# Fitting a nanobody to the strand and helices of a Dabb family protein

An exposed β-strand offers backbone hydrogen bonds to a partner that lines up with it, while neighbouring helices call for side chains of suitable shape and charge. Our target, a Dabb family protein from Bacteroidota, poses both problems at one site that mixes hydrophobic and acidic residues. Every structure here is computed rather than measured, as is every effect, which comes from comparing predicted interfaces.

Target: MSIDLSKDGSSFVHHVFFYLKNPDNASAAEQLIDGLKKLTQVPTIQYYHIGLPAPTDRDVILGDYSISWLCLFKNLEEEEIYQSHPIHLKFIEECAHLWEKVEVFDSI

Starting nanobody: DVQLVESGGGLVQPGGSLRLSCAASGFTFGEAAMGWFRQAPGKEREFIGAINLKYNIIYYAISERGRFTISRDNSKNTLYLQMNSLRPEDTAVYYCAASRILFGAYRSEGFYAYWGQGTLVTVSS

Modelled complex:
């Protein structure tokens, strides 16, 4: 059973975890968050959340990322439009120097 | 000419682990996107995960989260797929694929212009 979180009854969850090169550098985190705020303008994004690791400490929790970026799309096709959208390409070009790696998990 | 050569397949018991390798040549390794796919007998080829090598962005199919990990070794132009907690339904031919295009429909076979010949993984007791 899936929970539908979209405005129009469809859901495609795109969840991104950024691992900064310098995770303790507040300026690096601020720059990435500012880039993500511009990224919200991609028109296929239905909802988004920009987050930090929650203060939870159970062994199963993966909390070593710096910033979490969660998006809802209507479907796979609209997430694929996001991937090649000029705003998204510009975000990568401007912000990729900030991170060591990025891990992406998509669900329906 | 571009070549992708998978290796590391074989027979493993349920619950076991394997690491697959994909040796790449004929293109600039750090300027490509690469993916892992698998095809079980009688089934369509299935996306496992992908990596944008230029920006180090790693994508996973949701069903494989926590069991499979994609990594790379730039010095050897090699992509890896670490598979843990293997189940009989993981039995398939595993393929690596590559694209010089860095962004797009990375889950689709059509995104990738270059493919290896595959390596067989059999999970059986």
């Amino acid at each position: 059973m899936s929970i539908d979180l979209s405005k129009d009854g469809s859901s495609f969850v795109h969840h991104v975890f950024f691992y900064l090169k310098n995770p303790d550098n507040a300026s690096a985190a601020e720059q990435l968050i500012d880039g993500l705020k511009k990224l919200t303008q991609v028109p296929t994004i239905q909802y988004y959340h920009i987050g930090l690791p929650a203060p939870t400490d159970r062994d199963v929790i993966l909390g070593d990322y710096s910033i979490s970026w969660l998006c809802l799309f209507k479907n796979l096709e609209e997430e694929e439009i996001y991937q090649s959208h000029p705003i998204h390409l510009k975000f990568i070009e401007e912000c990729a120097h900030l991170w060591e790696k990025v891990e992406v998990f998509d669900s329906i | 000419d571009v070549q992708l050569v998978e290796s590391g397949g074989g027979l493993v018991q349920p619950g076991g682990s394997l690491r697959l390798s994909c040796a790449a040549s004929g293109f600039t390794f750090g300027e490509a996107a690469m993916g892992w796919f698998r095809q079980a007998p009688g089934k369509e080829r299935e996306f496992i995960g992908a990596i944008n090598l230029k920006y180090n962005i790693i994508y996973y199919a949701i069903s494989e989260r926590g069991r499979f990990t994609i990594s790379r070794d730039n010095s050897k132009n090699t992509l890896y797929l670490q598979m843990n907690s293997l189940r009989p339904e993981d039995t398939a031919v595993y393929y690596c694929a590559a694209s010089r295009i860095l962004f797009g429909a990375y889950r689709s076979e059509g995104f990738y212009a270059y493919w290896g010949q595959g390596t067989l993984v059999t999970v059986s007791s």

Numbering runs sequentially along each chain, not by an antibody scheme, and residues belong to the binder unless assigned to the target. At the start, Asn56 and Ile58 in CDR2 and framework Tyr60 pair their backbones with target Val102 and Val104, while CDR3 reaches the helices and target Asp106. Each design mutates the best so far, the incumbent, which stays in place unless bettered.

## The CDR3 loop and the paired strand

F103V/Y106R changes two CDR3 aromatics. Phe103 rests against target His88, Leu89 and Ile92, while Tyr106 lies on target Gln83 and hydrogen-bonds to target Asp106. Owing to these mutations, the modelled complex weakens. Val103 meets target Ser84 instead, Arg106 only grazes target Gln83, and Ala105 leaves target Glu80. Losing either ring could explain this.

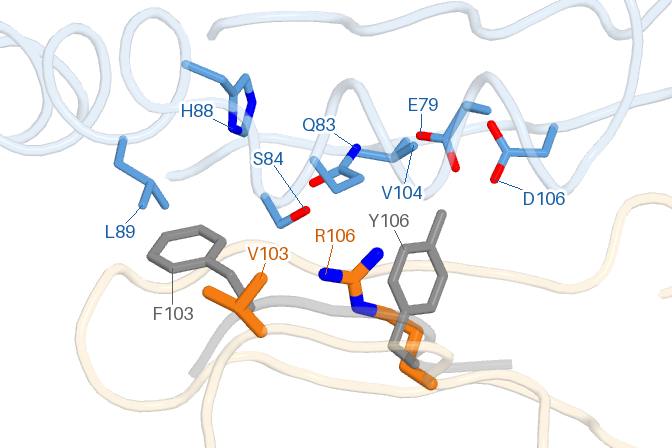
F103V/Y106R near target Gln83, His88, Leu89 and Asp106, with old side chains gray, new ones orange and target residues blue. Each close-up shows one of several predicted models, with close polar atoms joined by dashes; a bond that most other predictions lack is treated as absent in the text.

Y59L/A105V alters Tyr59, which touches target Val104, and Ala105, which touches target Glu80. When the pair enters the incumbent, predicted binding is greatly weakened. No reliable pose emerges, so contacts cannot tell us why.

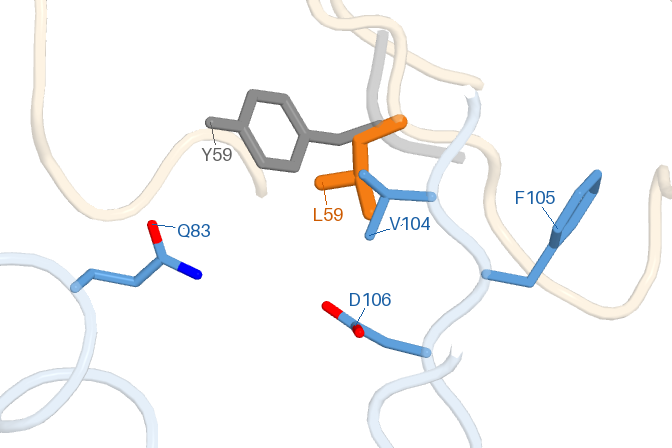
Y59L beside target Gln83, Val104, Phe105 and Asp106.

I57L/R107L replaces Ile57, seated on target Trp99 and Val102, and Arg107, salt-bridged to target Asp106. It is predicted to render the binder far less potent at binding. The pose is uncertain, though leucine cannot make that salt bridge, which is one plausible cost.

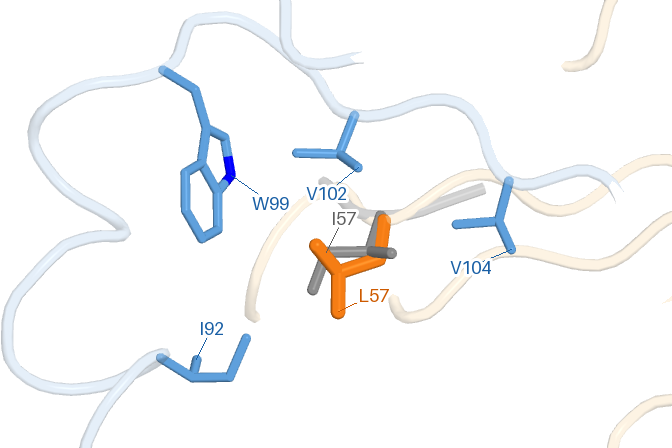
I57L among target Ile92, Trp99, Val102 and Val104.

E31D/I58F changes Glu31 in CDR1, which has no lasting target contact, and Ile58, which binds through its backbone alone. This variant is predicted to bind better and becomes the incumbent. Phe58 keeps the strand pairing and adds packing against target Glu103, while Asp31 stays disengaged. The ring is the likelier contributor, although it is not tested alone.

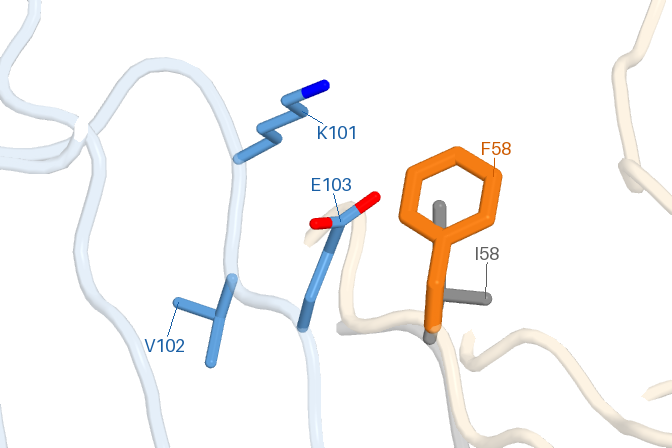
I58F beside target Lys101, Val102 and Glu103.

F103N/Y106F revisits Phe103 on the helical patch around target Leu89, and Tyr106 at target Gln83 and Asp106. Owing to this pair, the predicted complex weakens. Both new residues merely brush the target, and Ala105 loses target Glu80. Asparagine is probably too small and polar for the patch, and phenylalanine lacks tyrosine's hydrogen-bonding hydroxyl.

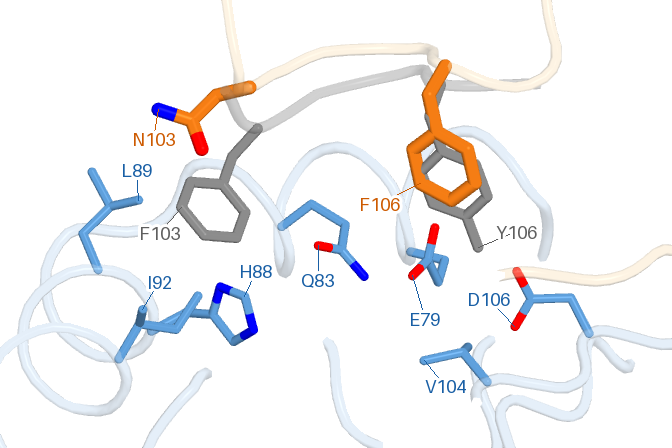
F103N/Y106F near target Gln83, Leu89, Ile92 and Asp106.

F58L/Y106N removes the rings lying on target Glu103 and Gln83, respectively. When it is introduced, computed binding falls sharply. Leu58 preserves the contacts of Phe58, but Asn106 holds none, not even the hydrogen bond to target Asp106. That points to position 106 as the main cost.

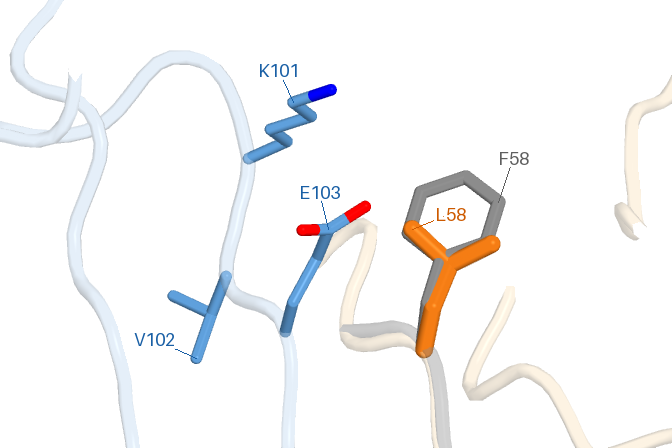
F58L beside target Lys101, Val102 and Glu103.

## The periphery and the acidic surface

A33M/K54R changes one residue each in CDR1 and CDR2, neither in sustained contact with the target. It renders the binder more potent in predicted binding, and both mutations are carried forward. Met33 and Arg54 also make no lasting contact, though Arg107 now reaches target Leu76. An indirect effect on loop placement is possible, but the contacts do not settle it.

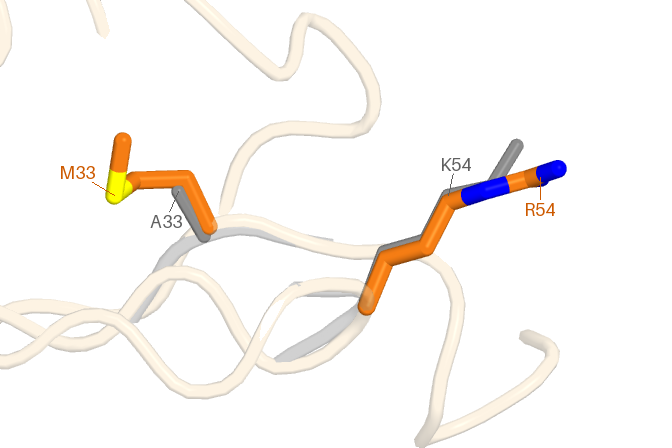
A33M/K54R, with no target residue near enough to draw.

F58I/E109P swaps the ring on target Glu103 for the original isoleucine and replaces Glu109, a CDR3 residue without a steady partner. The variant is expected to bind worse. Ile58 keeps the backbone bonds but loses that packing, a likely cost. Pro109 stays off the target, though it might constrain the loop.

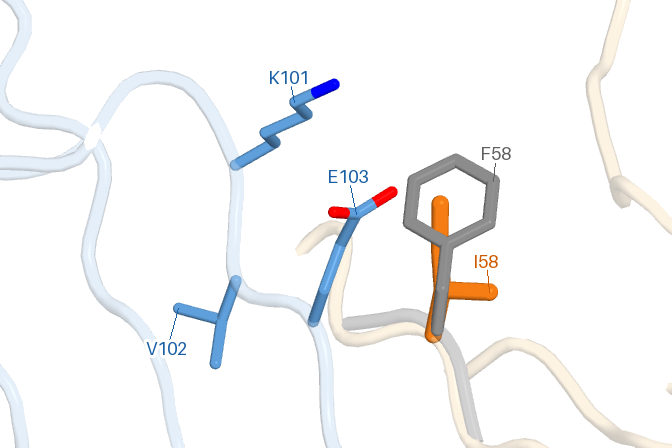
F58I beside target Lys101, Val102 and Glu103.

F103W/R107D enlarges the ring on the helical patch and reverses the charge of Arg107, which now touches target Phe12 and Leu76 besides bridging to target Asp106. Owing to these changes, the modelled complex weakens. Trp103 retains the patch contacts, whereas Asp107 sits near target Glu80 and Asp106. Repulsion between carboxylates, in place of a salt bridge, is the likely cause.

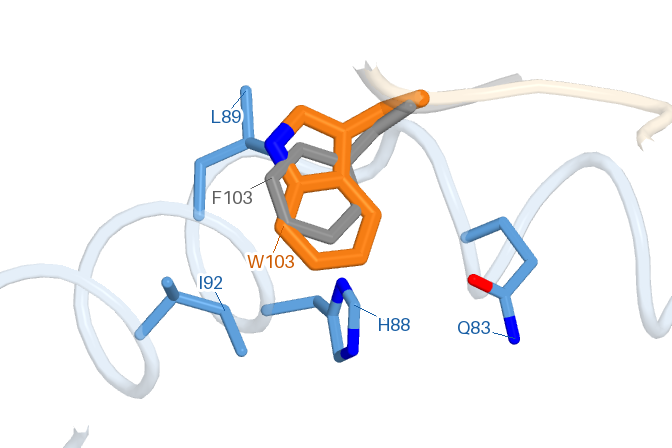
F103W against target Gln83, His88, Leu89 and Ile92.

## Along CDR2 and across to the helices

Y55F/N56Y/G104A spans two loops. Tyr55 lies on target Ile92 and Ala96, Asn56 touches target Lys101 and hydrogen-bonds to the backbone of target Glu100, and Gly104 skims target Gln83 and Ser84. When all three mutations are introduced, predicted binding is much weakened. Phe55 keeps its contacts and Ala104 remains marginal, but Tyr56 retains only the strand pairing, and Ile57 loses target Trp99. The loss of asparagine's side-chain interactions probably contributes.

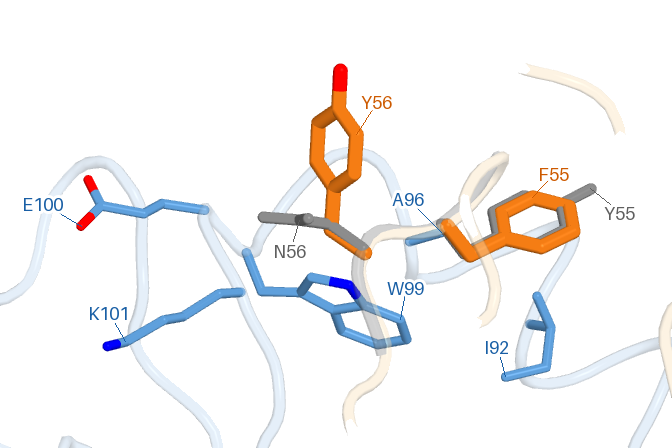
Y55F/N56Y near target Ile92, Ala96, Trp99, Glu100 and Lys101.

N56S/F58I shortens the side chain bonded to target Glu100 and removes the ring on target Glu103. It is predicted to make the binder far less potent at binding. Both interactions vanish, although the strand pairing survives and Ile62 gains target Asp106. Serine may be too short to bond where asparagine does.

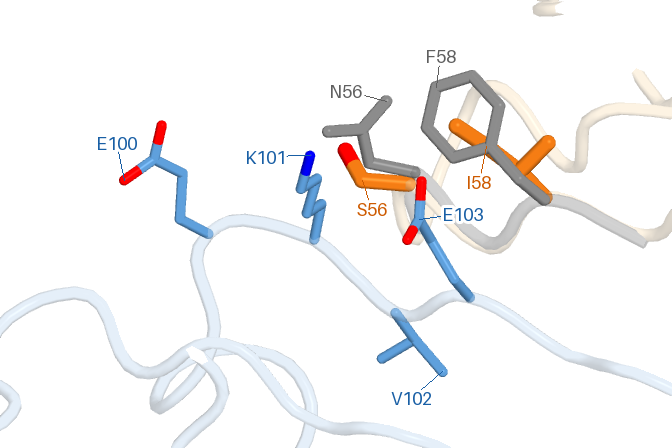
N56S/F58I along target Glu100, Lys101, Val102 and Glu103.

L53I/F58I/I101E changes Phe58 on target Glu103, together with Leu53 in CDR2 and Ile101 in CDR3, which lack stable contacts. The variant is predicted to bind worse. Ile53 and Glu101 find no partner, Ile58 loses target Glu103, and Arg107 loses target Phe12. The reduced packing is a plausible reason.

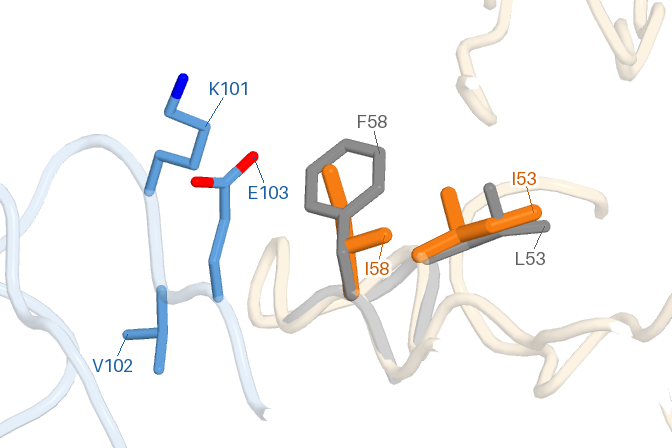
L53I/F58I with target Lys101, Val102 and Glu103.

F58W/F103T enlarges the ring on target Glu103 and removes the one on the helical patch. Owing to this exchange, the computed complex weakens greatly. Trp58 adds contact with target Lys101, while Thr103 bonds to the backbone of target Gln83 but gives up target His88 and Ile92. The new contacts apparently cannot make up for uncovering the patch.

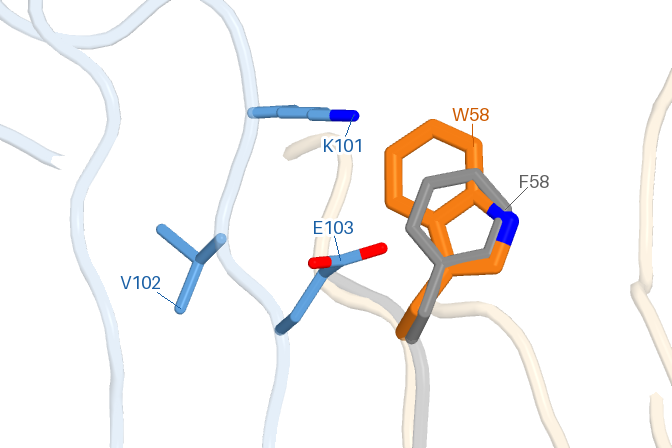
F58W beside target Lys101, Val102 and Glu103.

L53I/I101E/A105G repeats two peripheral mutations, this time keeping Phe58, and trims the Ala105 methyl that rests on target Glu80. When these enter the incumbent, predicted binding improves, and all three are kept. Gly105 hardly meets target Glu80, which now hydrogen-bonds to Ser108, and Ile62 gains target Phe105. Glycine may let the loop settle into a polar contact better suited to a carboxylate, but its effect is not isolated.

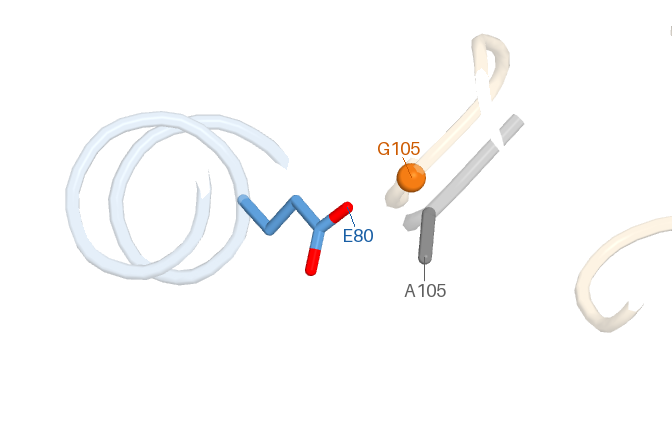
A105G beside target Glu80.

## Rings and polar contacts on both loops

F58P/F103Y alters the strand-pairing residue over target Glu103 and the ring on the helical patch. It renders the binder much less potent in predicted binding, and no dependable pose results. Proline lacks the backbone NH used in strand pairing, making it the stronger suspect, though the added hydroxyl may also matter.

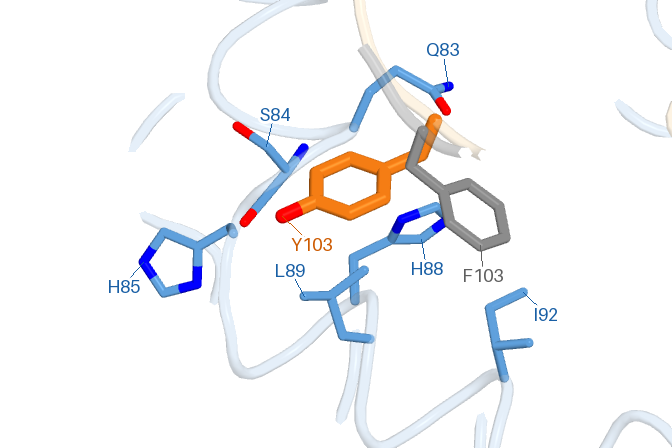
F103Y laid onto the earlier design's pose, near target His88, Leu89 and Ile92.

F58H/G104Y replaces Phe58 on target Glu103 and Gly104, which just reaches target Gln83. The variant is predicted to bind far worse. Without a trustworthy pose, we can only guess that tyrosine crowds the loop or that the more polar histidine packs poorly.

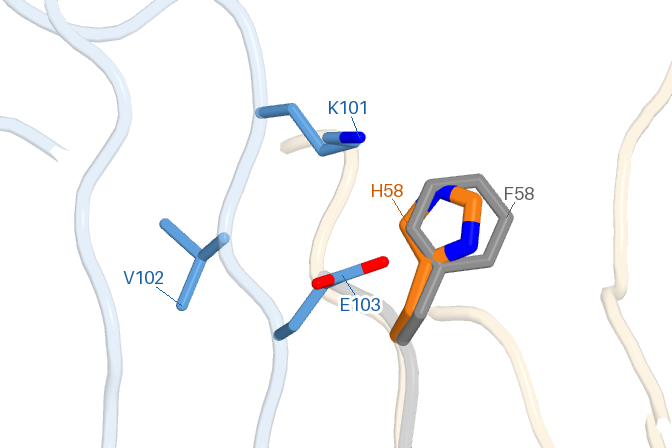
F58H beside target Lys101, Val102 and Glu103.

Y106R/R107H changes both residues that bond to target Asp106. Owing to these mutations, the modelled complex weakens. Arg106 forms salt bridges with target Glu79 and Asp106, but His107 keeps only packing against the latter, losing its bridge and target Phe12 and Leu76. Ser108 also loses its hydrogen bond, and Arg65 leaves target Phe105. Moving the charge along by one residue seems not to replace this network.

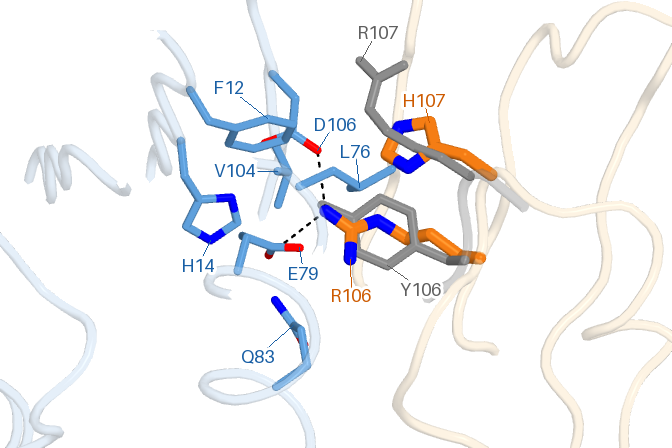
Y106R/R107H among target Phe12, Leu76, Glu79, Gln83 and Asp106.

Y55F/Y59F removes the hydroxyls from Tyr55, on target Ile92 and Ala96, and Tyr59, on target Val104. When it is introduced, predicted binding is greatly weakened. Both residues keep their contacts, and only the bond from Ser108 to target Glu80 disappears. The contacts do not readily explain so large a drop.

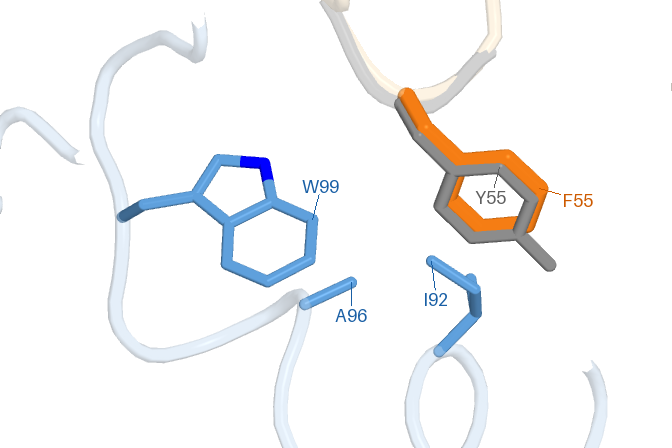
Y55F near target Ile92, Ala96 and Trp99.

F58I/R100E/G105A changes Phe58 on target Glu103, Arg100 in CDR3, which has no regular partner, and Gly105 at the edge of target Glu80. It is expected to render the binder far less potent at binding. Ile58 loses target Glu103, and Arg107 loses target Phe12. Ala105 packs against target Glu80 again as the Ser108 bond goes, suggesting that the two contacts compete. The charge reversal could also act indirectly.

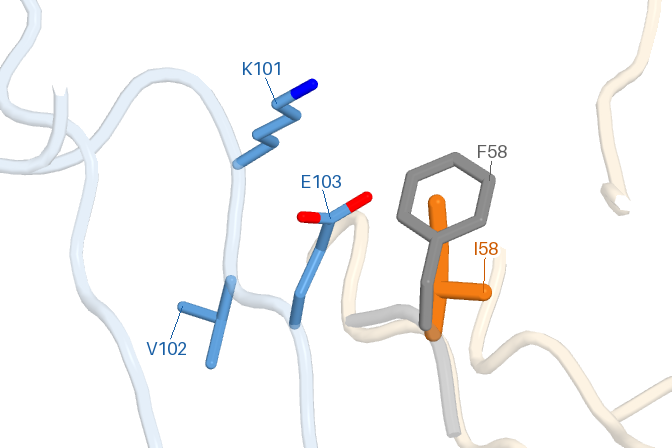
F58I beside target Lys101, Val102 and Glu103.

## The whole interface

The best design carries E31D/A33M/L53I/K54R/I58F/I101E/A105G. It is predicted to bind far better than the start, with a confidently modelled interface.

Final nanobody: DVQLVESGGGLVQPGGSLRLSCAASGFTFGDAMMGWFRQAPGKEREFIGAINIRYNIFYYAISERGRFTISRDNSKNTLYLQMNSLRPEDTAVYYCAASRELFGGYRSEGFYAYWGQGTLVTVSS

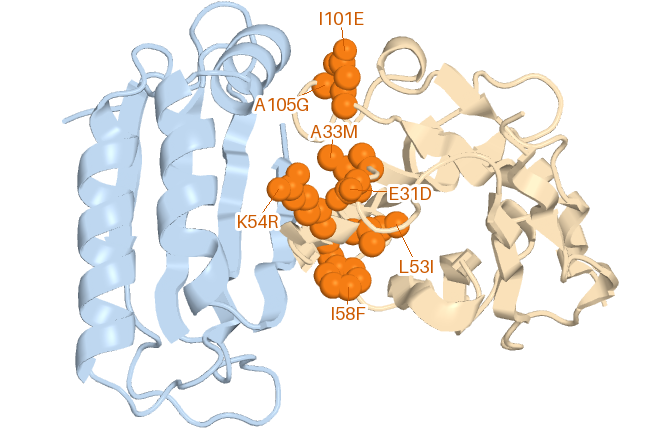
The final complex, with the target pale blue, the binder pale orange and side chains that differ from the start as orange spheres.

The predictions favor a binder whose backbone at positions 56, 58 and 60 pairs with target Val102 and Val104. Along that strand, they favor Asn56 for its bond to target Glu100 and Phe58 for its packing on target Glu103. Tyr55, Ile57 and Tyr59 cover the adjacent hydrophobic surface, and framework Tyr60, Ile62 and Arg65 gather around target Phe105.

In CDR3, they favor an aromatic Phe103 on target His88, Leu89 and Ile92, with the hydrogen-bonding Tyr106 and positive Arg107 at target Asp106. Gly105 accompanies a bond from Ser108 to target Glu80.

They argue against small residues at 103, negative charge at 107, proline in the paired strand, replacing Asn56 or Tyr106, and stripping both hydroxyls from Tyr55 and Tyr59. Because every design combines mutations, each preference for a single position remains an inference.